Mutating a nanobody against a DUF2459 domain-containing protein

The target is a DUF2459 domain-containing protein from unclassified Porticoccaceae.

Target sequence: MSDSQLYFCRDGIHTHLVIPSAALLRVLPELDEQLRGTQWARIGWGDYLYYGSAQQSLMLGLRALLLPTRATIAVLGISDINQYRSSYATGRTYSINANLGVIDAVVAFISRHFKVDKYHQLIKVRARDSGETFFQSRGIYMCINTCNNWTSRGLKIAGLRCLPRLNFLPSQVERSVRRNGYLPLPLLLPEPQQQSN

Starting nanobody, numbered sequentially along the chain: QVQLVESGGGLVQAGGSLRLSCAASGFTDNILFMAWYRQAPGKEREWVAAIIITLGRIRYADSVKGRFTISRDNAKNTVYLQMNSLKPEDTAVYYCNVILYGGDDTVALYWGQGTQVTVSA

Predicted starting complex, target first:
Amino acid sequence: MSDSQLYFCRDGIHTHLVIPSAALLRVLPELDEQLRGTQWARIGWGDYLYYGSAQQSLMLGLRALLLPTRATIAVLGISDINQYRSSYATGRTYSINANLGVIDAVVAFISRHFKVDKYHQLIKVRARDSGETFFQSRGIYMCINTCNNWTSRGLKIAGLRCLPRLNFLPSQVERSVRRNGYLPLPLLLPEPQQQSN
Amino acid sequence: QVQLVESGGGLVQAGGSLRLSCAASGFTDNILFMAWYRQAPGKEREWVAAIIITLGRIRYADSVKGRFTISRDNAKNTVYLQMNSLKPEDTAVYYCNVILYGGDDTVALYWGQGTQVTVSA
């Protein structure tokens, strides 16, 4: 049995799935631009106007929660998970055991959310300076169907016992992960200084 | 209940061809993903080819591209792997994999029991 991993990440109001880049590239090769040279793909789902905009304002955030809007799916390549998670001062990362079949099930779930054009190509919305790239997604974003509900659906497909329809807040998703017996990865300590004496 | 049965494996000389079949019974209409994997002795199972239903795509591993063709017959609920120009490196047990969407954001994942393919030099 292959020793594959996926991760669940919580940072602020957002939750993300992290899967092997190679598994996603097998299905969506046009993501090579975002994922070449990386081990991991961080995937998120959110509001078209707020999540994918260059300028995230309070009004766009309130609109995304209160009115039905179109969704985007965000892709970020990660070369080293430990380096990535050390850059989040307050974020938490959970390592979820998975085999190749489970990884492919999660990839199938992720891939069905992308919209394609008449040439069967993904439809890019924008890219941020970080390299995070947003694509048009199927689905409607609103207060009863948020990024946290979406992430919880991916975790349920990965085999966790979750209630995605009730996981509106990031803390609810995280509690579900903990109730499945997972603990956050330990905080990474600064490299020790060389000390004489 | 869904059951997957692979067939069509066997012994063949290098350069030869085989056609693998994966017959599904108890099948629902909500297939997301149909794939072939293989596992050589002492190695981990690896992906070979897939049909991604939701995107209308067919994808192949680089090691088999141009030599293998995946297809399906909807009327017979069967997926095929046509293997041409076989090499000794293709020797493995070949497994069929199907992922079904069960509604309510659930999926069901099924594996066949495998069929042996042996390619002699």
């Amino acid at each position: 049995m292959s020793d594959s991993q996926l991760y669940f990440c919580r940072d602020g109001i957002h939750t993300h799935l992290v899967i092997p880049s190679a598994a996603l590239l097998r299905v969506l090769p046009e993501l090579d631009e975002q994922l070449r040279g990386t081990q991991w793909a961080r995937i998120g789902w959110g509001d078209y106007l707020y999540y994918g905009s260059a300028q995230q304002s309070l009004m766009l955030g309130l609109r995304a929660l209160l009115l039905p809007t179109r969704a985007t799916i965000a892709v970020l390549g990660i070369s080293d998970i430990n380096q990535y998670r050390s850059s989040y001062a307050t974020g938490r990362t959970y390592s979820i055991n998975a085999n190749l079949g489970v990884i492919d099930a999660v990839v199938a779930f992720i891939s069905r959310h992308f919209k394609v054009d008449k040439y069967h190509q993904l439809i890019k919305v924008r890219a941020r300076d970080s390299g995070e790239t947003f694509f048009q997604s199927r689905g409607i974003y609103m207060c009863i169907n948020t990024c946290n509900n979406w992430t919880s659906r991916g975790l349920k497909i990965a085999g966790l016992r979750c209630l995605p329809r009730l996981n509106f807040l990031p803390s609810q998703v995280e509690r579900s992960v903990r109730r499945n017996g997972y603990l956050p990865l330990p905080l990474l300590l600064p490299e020790p200084q060389q000390q004489s004496n | 209940q869904v059951q997957l049965v692979e067939s069509g494996g066997g012994l063949v000389q290098a350069g030869g061809s085989l056609r693998l079949s994966c017959a599904a019974s108890g099948f629902t209409d909500n297939i997301l993903f149909m794939a072939w994997y293989r596992q050589a002795p002492g190695k981990e199972r690896e992906w070979v080819a897939a049909i991604i239903i939701t995107l209308g795509r067919i994808r192949y591993a680089d090691s088999v591209k141009g030599r293998f063709t995946i297809s399906r017959d909807n009327a017979k609920n069967t997926v095929y792997l046509q293997m041409n120009s076989l090499k000794p490196e293709d020797t493995a047990v070949y497994y069929c994999n199907v992922i079904l969407y069960g509604g309510d954001d659930t999926v069901a994942l099924y594996w066949g029991q495998g069929t042996q393919v042996t390619v002699s030099a």

All structures and effects described here are computed predictions, and none has been confirmed by experiment.

The first mutant, L55S, is predicted to weaken binding greatly relative to its parent, the starting nanobody. L55 in CDR2 lightly brushes target residues including V27, L28, F114 and V116, and with serine there the nanobody cannot be placed reliably. This largely nonpolar patch may need hydrophobic cover, however loose.

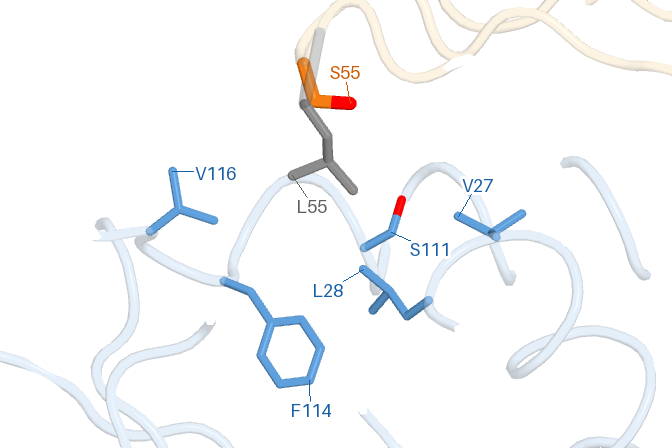
L55S near target V27, L28, S111, F114 and V116, with the old side chain gray, the new one orange and target residues blue. In every panel, a dashed line is a polar contact in that particular model; the text goes by what most predictions agree on, which may be fewer bonds.

R59D+I99M also sharply weakens predicted binding. In the parent, R59 of CDR2 hydrogen-bonds to the backbone of target R26 and rests against P29, while I99 of CDR3 lies on target D104 and A105. The mutant has no dependable pose, so the charge reversal and the loss of a branched side chain cannot be judged separately.

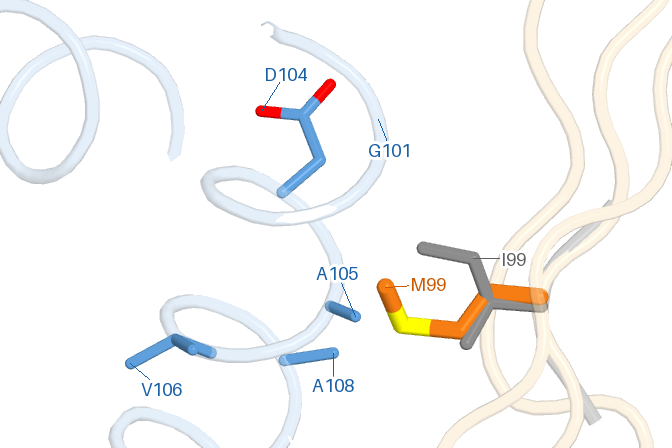
I99M, laid onto the parent's pose, with target G101, D104, A105, V106 and A108.

With R59W+I99R, binding is again expected to be much weaker, and the placement is uncertain. Tryptophan may be unable to reproduce arginine's backbone bond, and arginine at binder position 99 brings a long, charged group to a packing site. Either could be responsible.

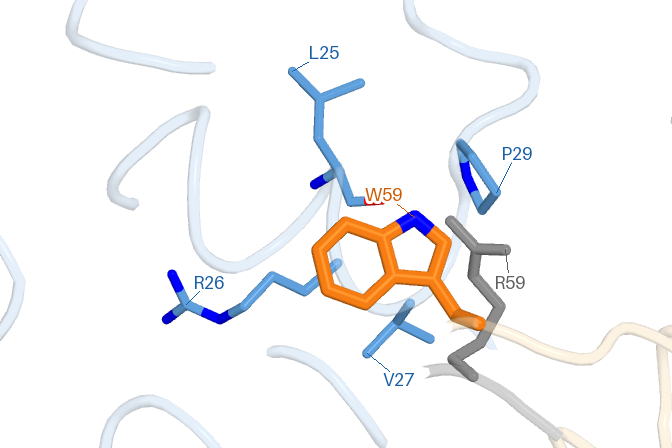
R59W with target L25, R26, V27 and P29.

T54H is predicted to strengthen binding. In CDR2, threonine leans only on target R112, whereas histidine keeps that contact and also packs against and hydrogen-bonds to S111. The larger polar ring seems to reach more of this helix. This mutant becomes the parent.

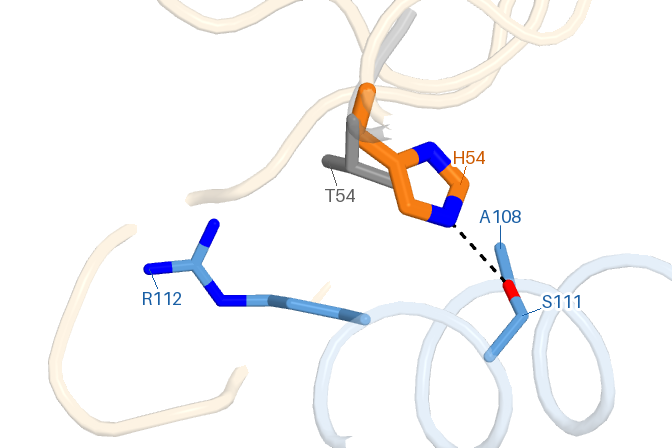
T54H with target A108, S111 and R112.

R59E causes a large drop in predicted binding and leaves no trustworthy pose. Glutamate cannot donate a hydrogen bond to a backbone carbonyl, which is probably what arginine does at target R26. Here a change at binder position 59 is enough by itself to do the damage.

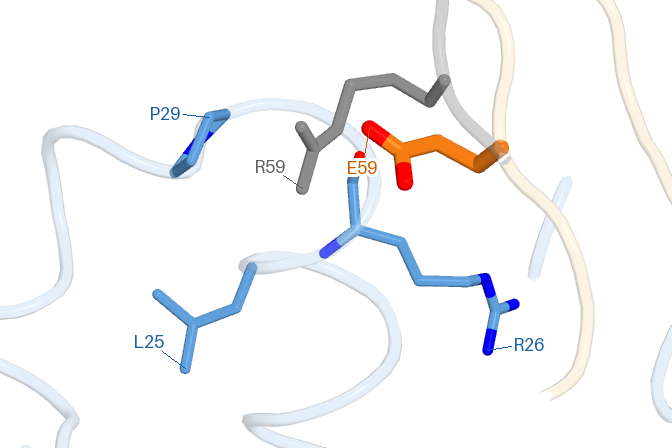
R59E with target L25, R26 and P29.

N30E strengthens binding in the prediction and is carried forward. Neither asparagine nor glutamate at this CDR1 position touches the target consistently, so the contacts do not explain the gain.

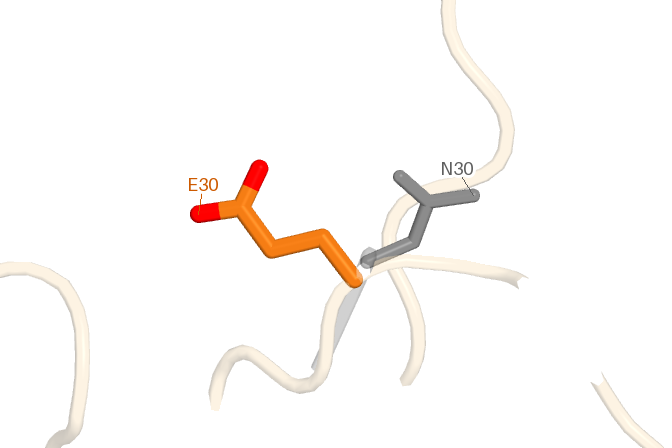
N30E, with no target residue near enough to be drawn.

R57Y is predicted to weaken binding severely. The parent's R57, in CDR2, hydrogen-bonds to the backbones of target V27 and H120 and forms a salt bridge with target E30. The mutant finds no convincing pose, perhaps because a rigid, neutral ring fits poorly where a flexible, charged chain lay.

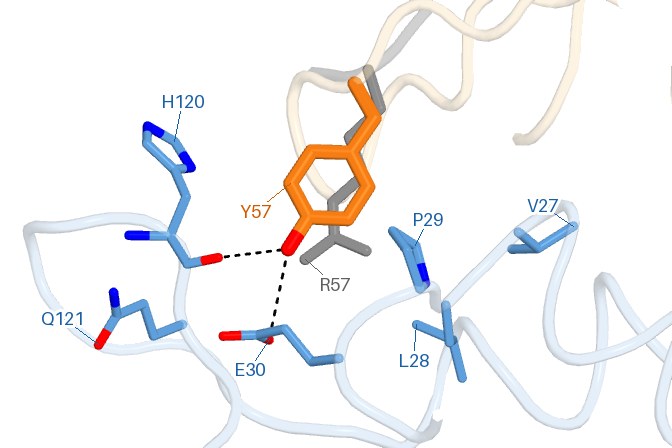
R57Y with target V27, L28, P29, E30, H120 and Q121.

For D104R+D105Y in CDR3, computed binding is far weaker. Binder D104 pairs with target R165, and binder D105 pairs with target R112 and R153 while touching F109. The new arginine only grazes R153 and R165, and the tyrosine lies against R153. Removing the salt bridges while adding positive charge probably suits this basic surface poorly, though neither mutation is tested alone.

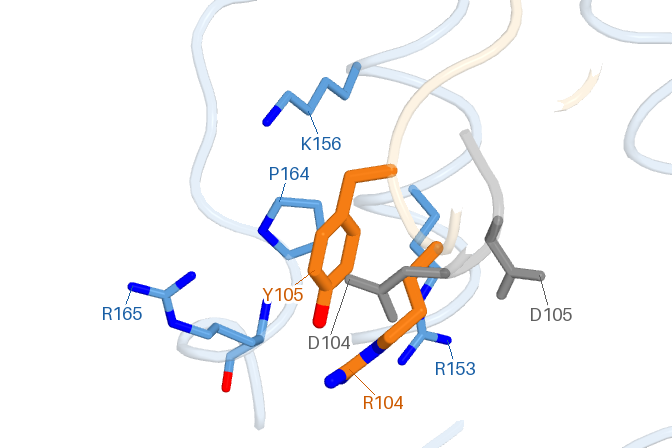
D104R+D105Y, with the parent laid onto the new pose, near target R153, K156, P164 and R165.

L55Q weakens predicted binding by a wide margin. Leucine's light contacts around target V27, L28 and V116 give way to an uncertain placement. Glutamine is closer to leucine in size than serine is, so the two results together suggest that nonpolar character matters here.

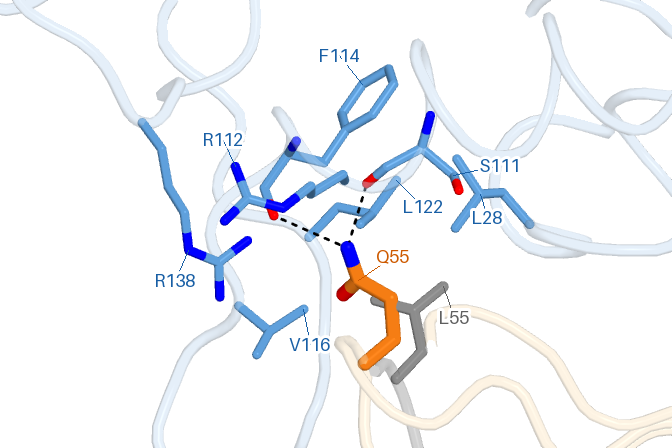
L55Q with target L28, S111, R112, F114, V116, L122 and R138.

Y101E leaves predicted binding essentially unchanged. This CDR3 residue still lies against target R112 and now adds a salt bridge to it. Nearby, binder D104 takes over the pairing with target R153 from binder D105, which also leaves target F109. The gains and losses appear to cancel, and the parent keeps tyrosine.

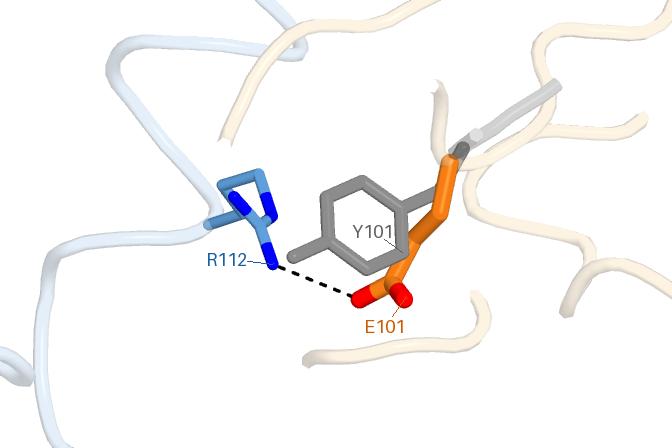
Y101E with target R112.

F33L is expected to weaken binding greatly. The phenylalanine in CDR1 sits against target V27 and A108, while leucine makes no lasting contact. Hydrophobicity alone seems insufficient without the reach and breadth of the ring.

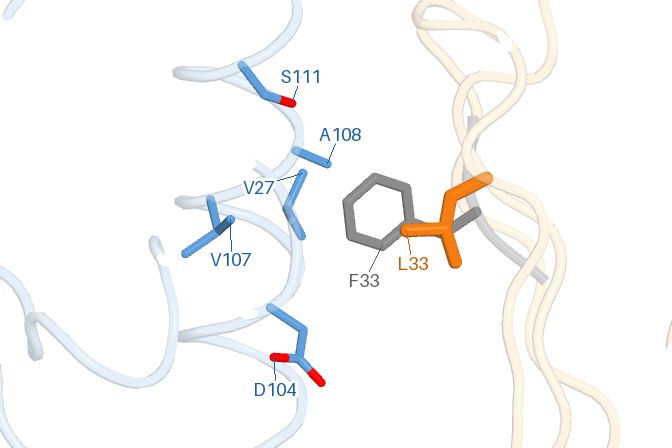
F33L with target V27, D104, V107, A108 and S111.

Predicted binding falls steeply with I52L+L109Y. In CDR2, residue 52 still touches target V27, and in CDR3 the tyrosine extends leucine's contact with target G101 to V102 and A105. Binder D105 gains a salt bridge to target R165 but leaves F109, and binder H54 loses its hold on target S111. Added bulk at one site may disturb others, but the cost cannot be assigned to either mutation.

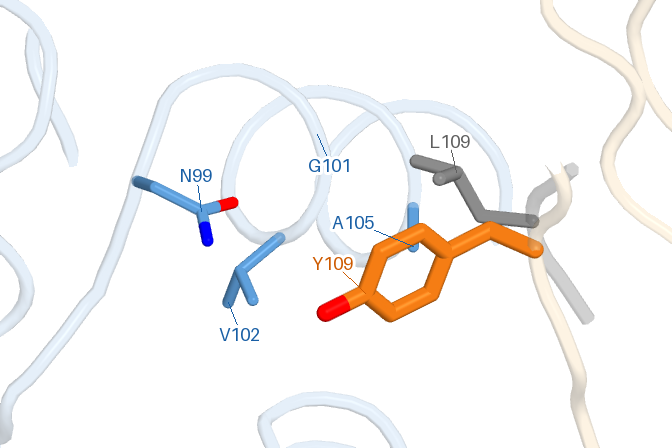
L109Y with target N99, G101, V102 and A105.

F33Q+R59L is predicted to weaken binding. Glutamine only skims target V27, and leucine trades arginine's contacts with target R26 and P29 for packing against V27. The bond from binder H54 to target S111 also disappears, along with some CDR3 packing. The contacts do not explain why this pair costs less than F33L or R59E alone.

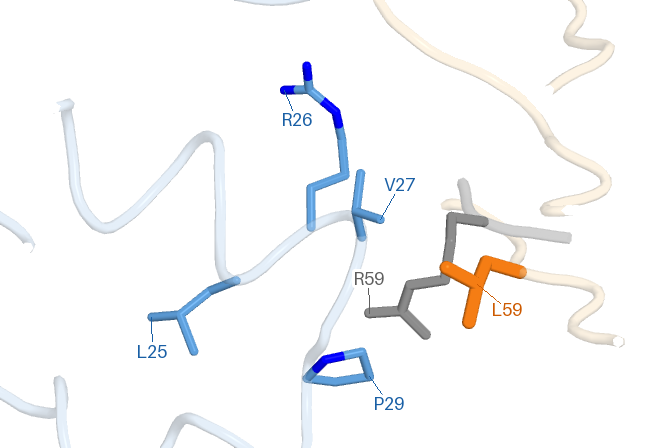
R59L with target L25, R26, V27 and P29.

R57Y+D105Q gives much weaker modelled binding. Tyrosine lies against target L28, P29 and H120 and keeps the H120 backbone bond, but loses the links to target V27 and E30. Glutamine replaces aspartate's salt bridges with a hydrogen bond to target R153. Since R57Y alone is very costly, it may account for the result.

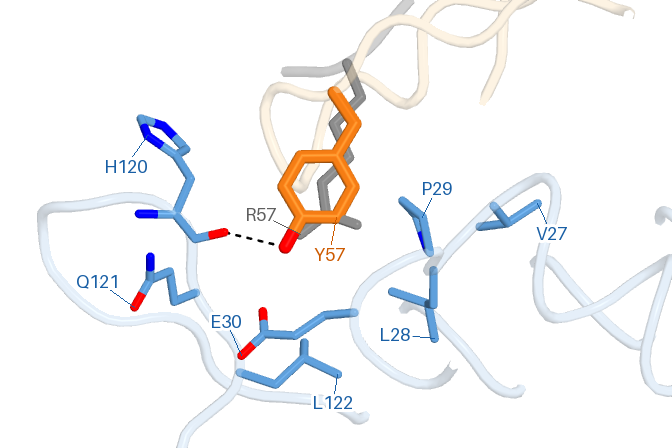
R57Y with target V27, L28, P29, E30, H120, Q121 and L122.

R59M+Y101E is predicted to weaken binding sharply. Y101E produces the same CDR3 rearrangement that was neutral on its own, which points to R59M. Methionine hardly reaches target R26 and loses the backbone bond and the P29 contact, so a long side chain alone apparently cannot stand in for arginine.

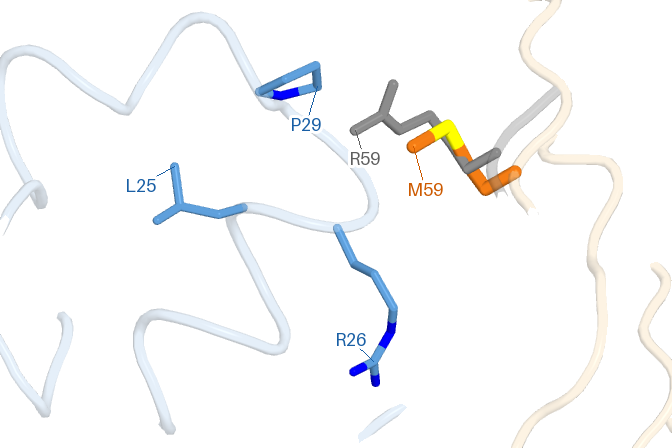
R59M with target L25, R26 and P29.

With G56R+D105G, predicted binding strengthens, and both mutations pass into the parent. Arginine in CDR2 reaches target H120, where glycine had no stable contact, and framework E44 now meets target S2. G105 only brushes target F109, R153 and I157, and the salt bridges of binder residues 104 and 105 are lost. Neither mutation can be credited alone, but those bridges appear dispensable in this setting.

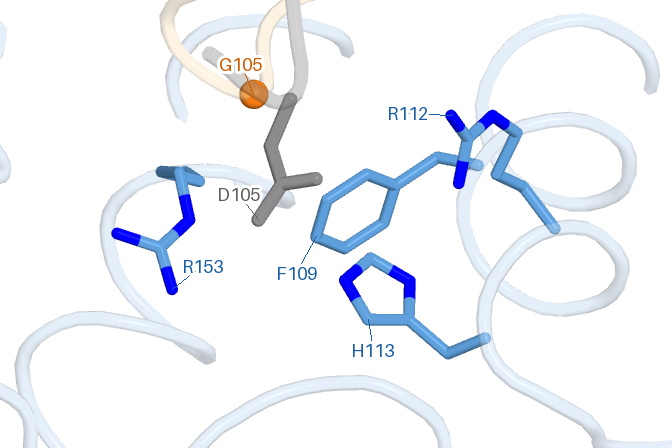
D105G with target F109, R112, H113 and R153.

R57A+T106I makes little difference to predicted binding and is not kept. Alanine gives up all of arginine's contacts, while isoleucine in CDR3 newly meets target R153 and K156. Binder L55 also settles against target L28, and binder R59 adds contacts with target R26 and V27. These gains may offset the loss, which suggests that the trouble with R57Y lies partly in the ring's bulk.

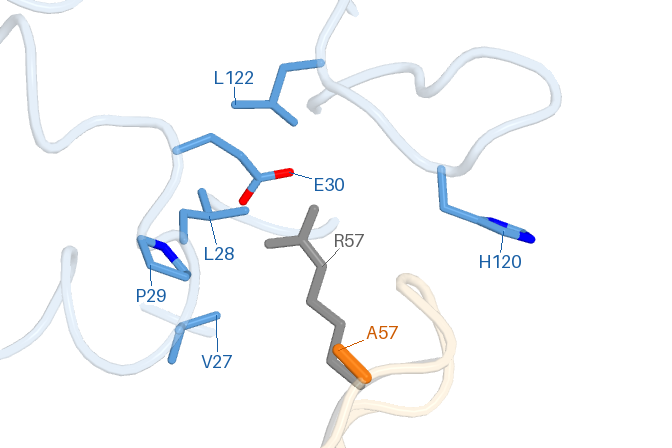
R57A with target V27, L28, P29, E30, H120 and L122.

G103S+V107A is predicted to strengthen binding and is adopted. In CDR3, serine makes only glancing contact with target R165, and alanine keeps valine's contact with target I157 while giving up A105 and F109. Binder Y101 now reaches target F109, and binder T106 rests on target R153 and I157. The loop may be seating itself better, though the share of each mutation is unknown.

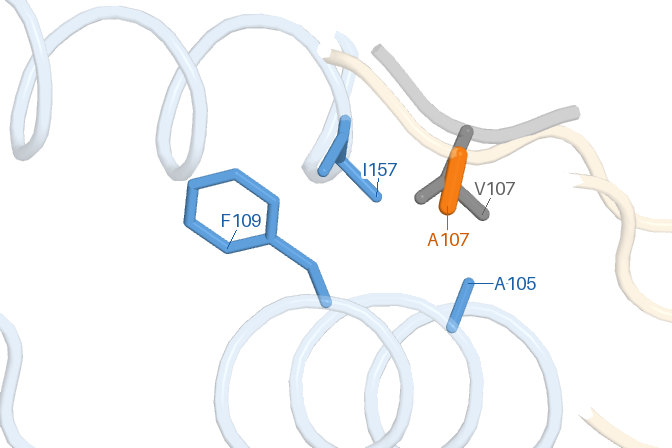
V107A with target A105, F109 and I157.

The best design therefore carries N30E+T54H+G56R+G103S+D105G+V107A and is predicted to bind far more strongly than the starting nanobody. In its confidently modelled complex, binder E30 forms a salt bridge with target R112, a contact not seen when N30E was introduced.

Final sequence: QVQLVESGGGLVQAGGSLRLSCAASGFTDEILFMAWYRQAPGKEREWVAAIIIHLRRIRYADSVKGRFTISRDNAKNTVYLQMNSLKPEDTAVYYCNVILYGSDGTAALYWGQGTQVTVSA

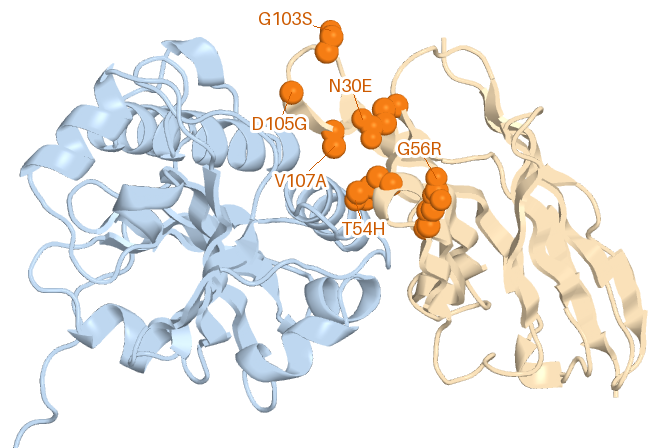
The whole final complex, with the target pale blue, the binder pale orange and side chains that differ from the start as orange spheres.

The predictions favor a binder that holds the target's R26 to E30 stretch and the helix running from L100 to H113. On the binder, this means phenylalanine at 33 against target V27 and A108, nonpolar leucine at 55, arginine at 59 to bond to the target backbone, and histidine at 54 to reach target S111. Arginine suits binder position 57, although alanine is tolerated alongside T106I. Binder Y37, W47, I52, I99 and L109 supply further packing, but none is tested singly.

Glutamate at binder position 30 is also favored, as are the pairs R56 with G105 and S103 with A107, which leave small CDR3 side chains near target F109 and I157. The changes to avoid in the binder are polar residues at 55, loss of the ring at 33, replacement of R59, tyrosine at 57, and the combinations D104R+D105Y and I52L+L109Y. An added salt bridge or a larger side chain does not by itself ensure stronger predicted binding, since contacts elsewhere can be lost in exchange.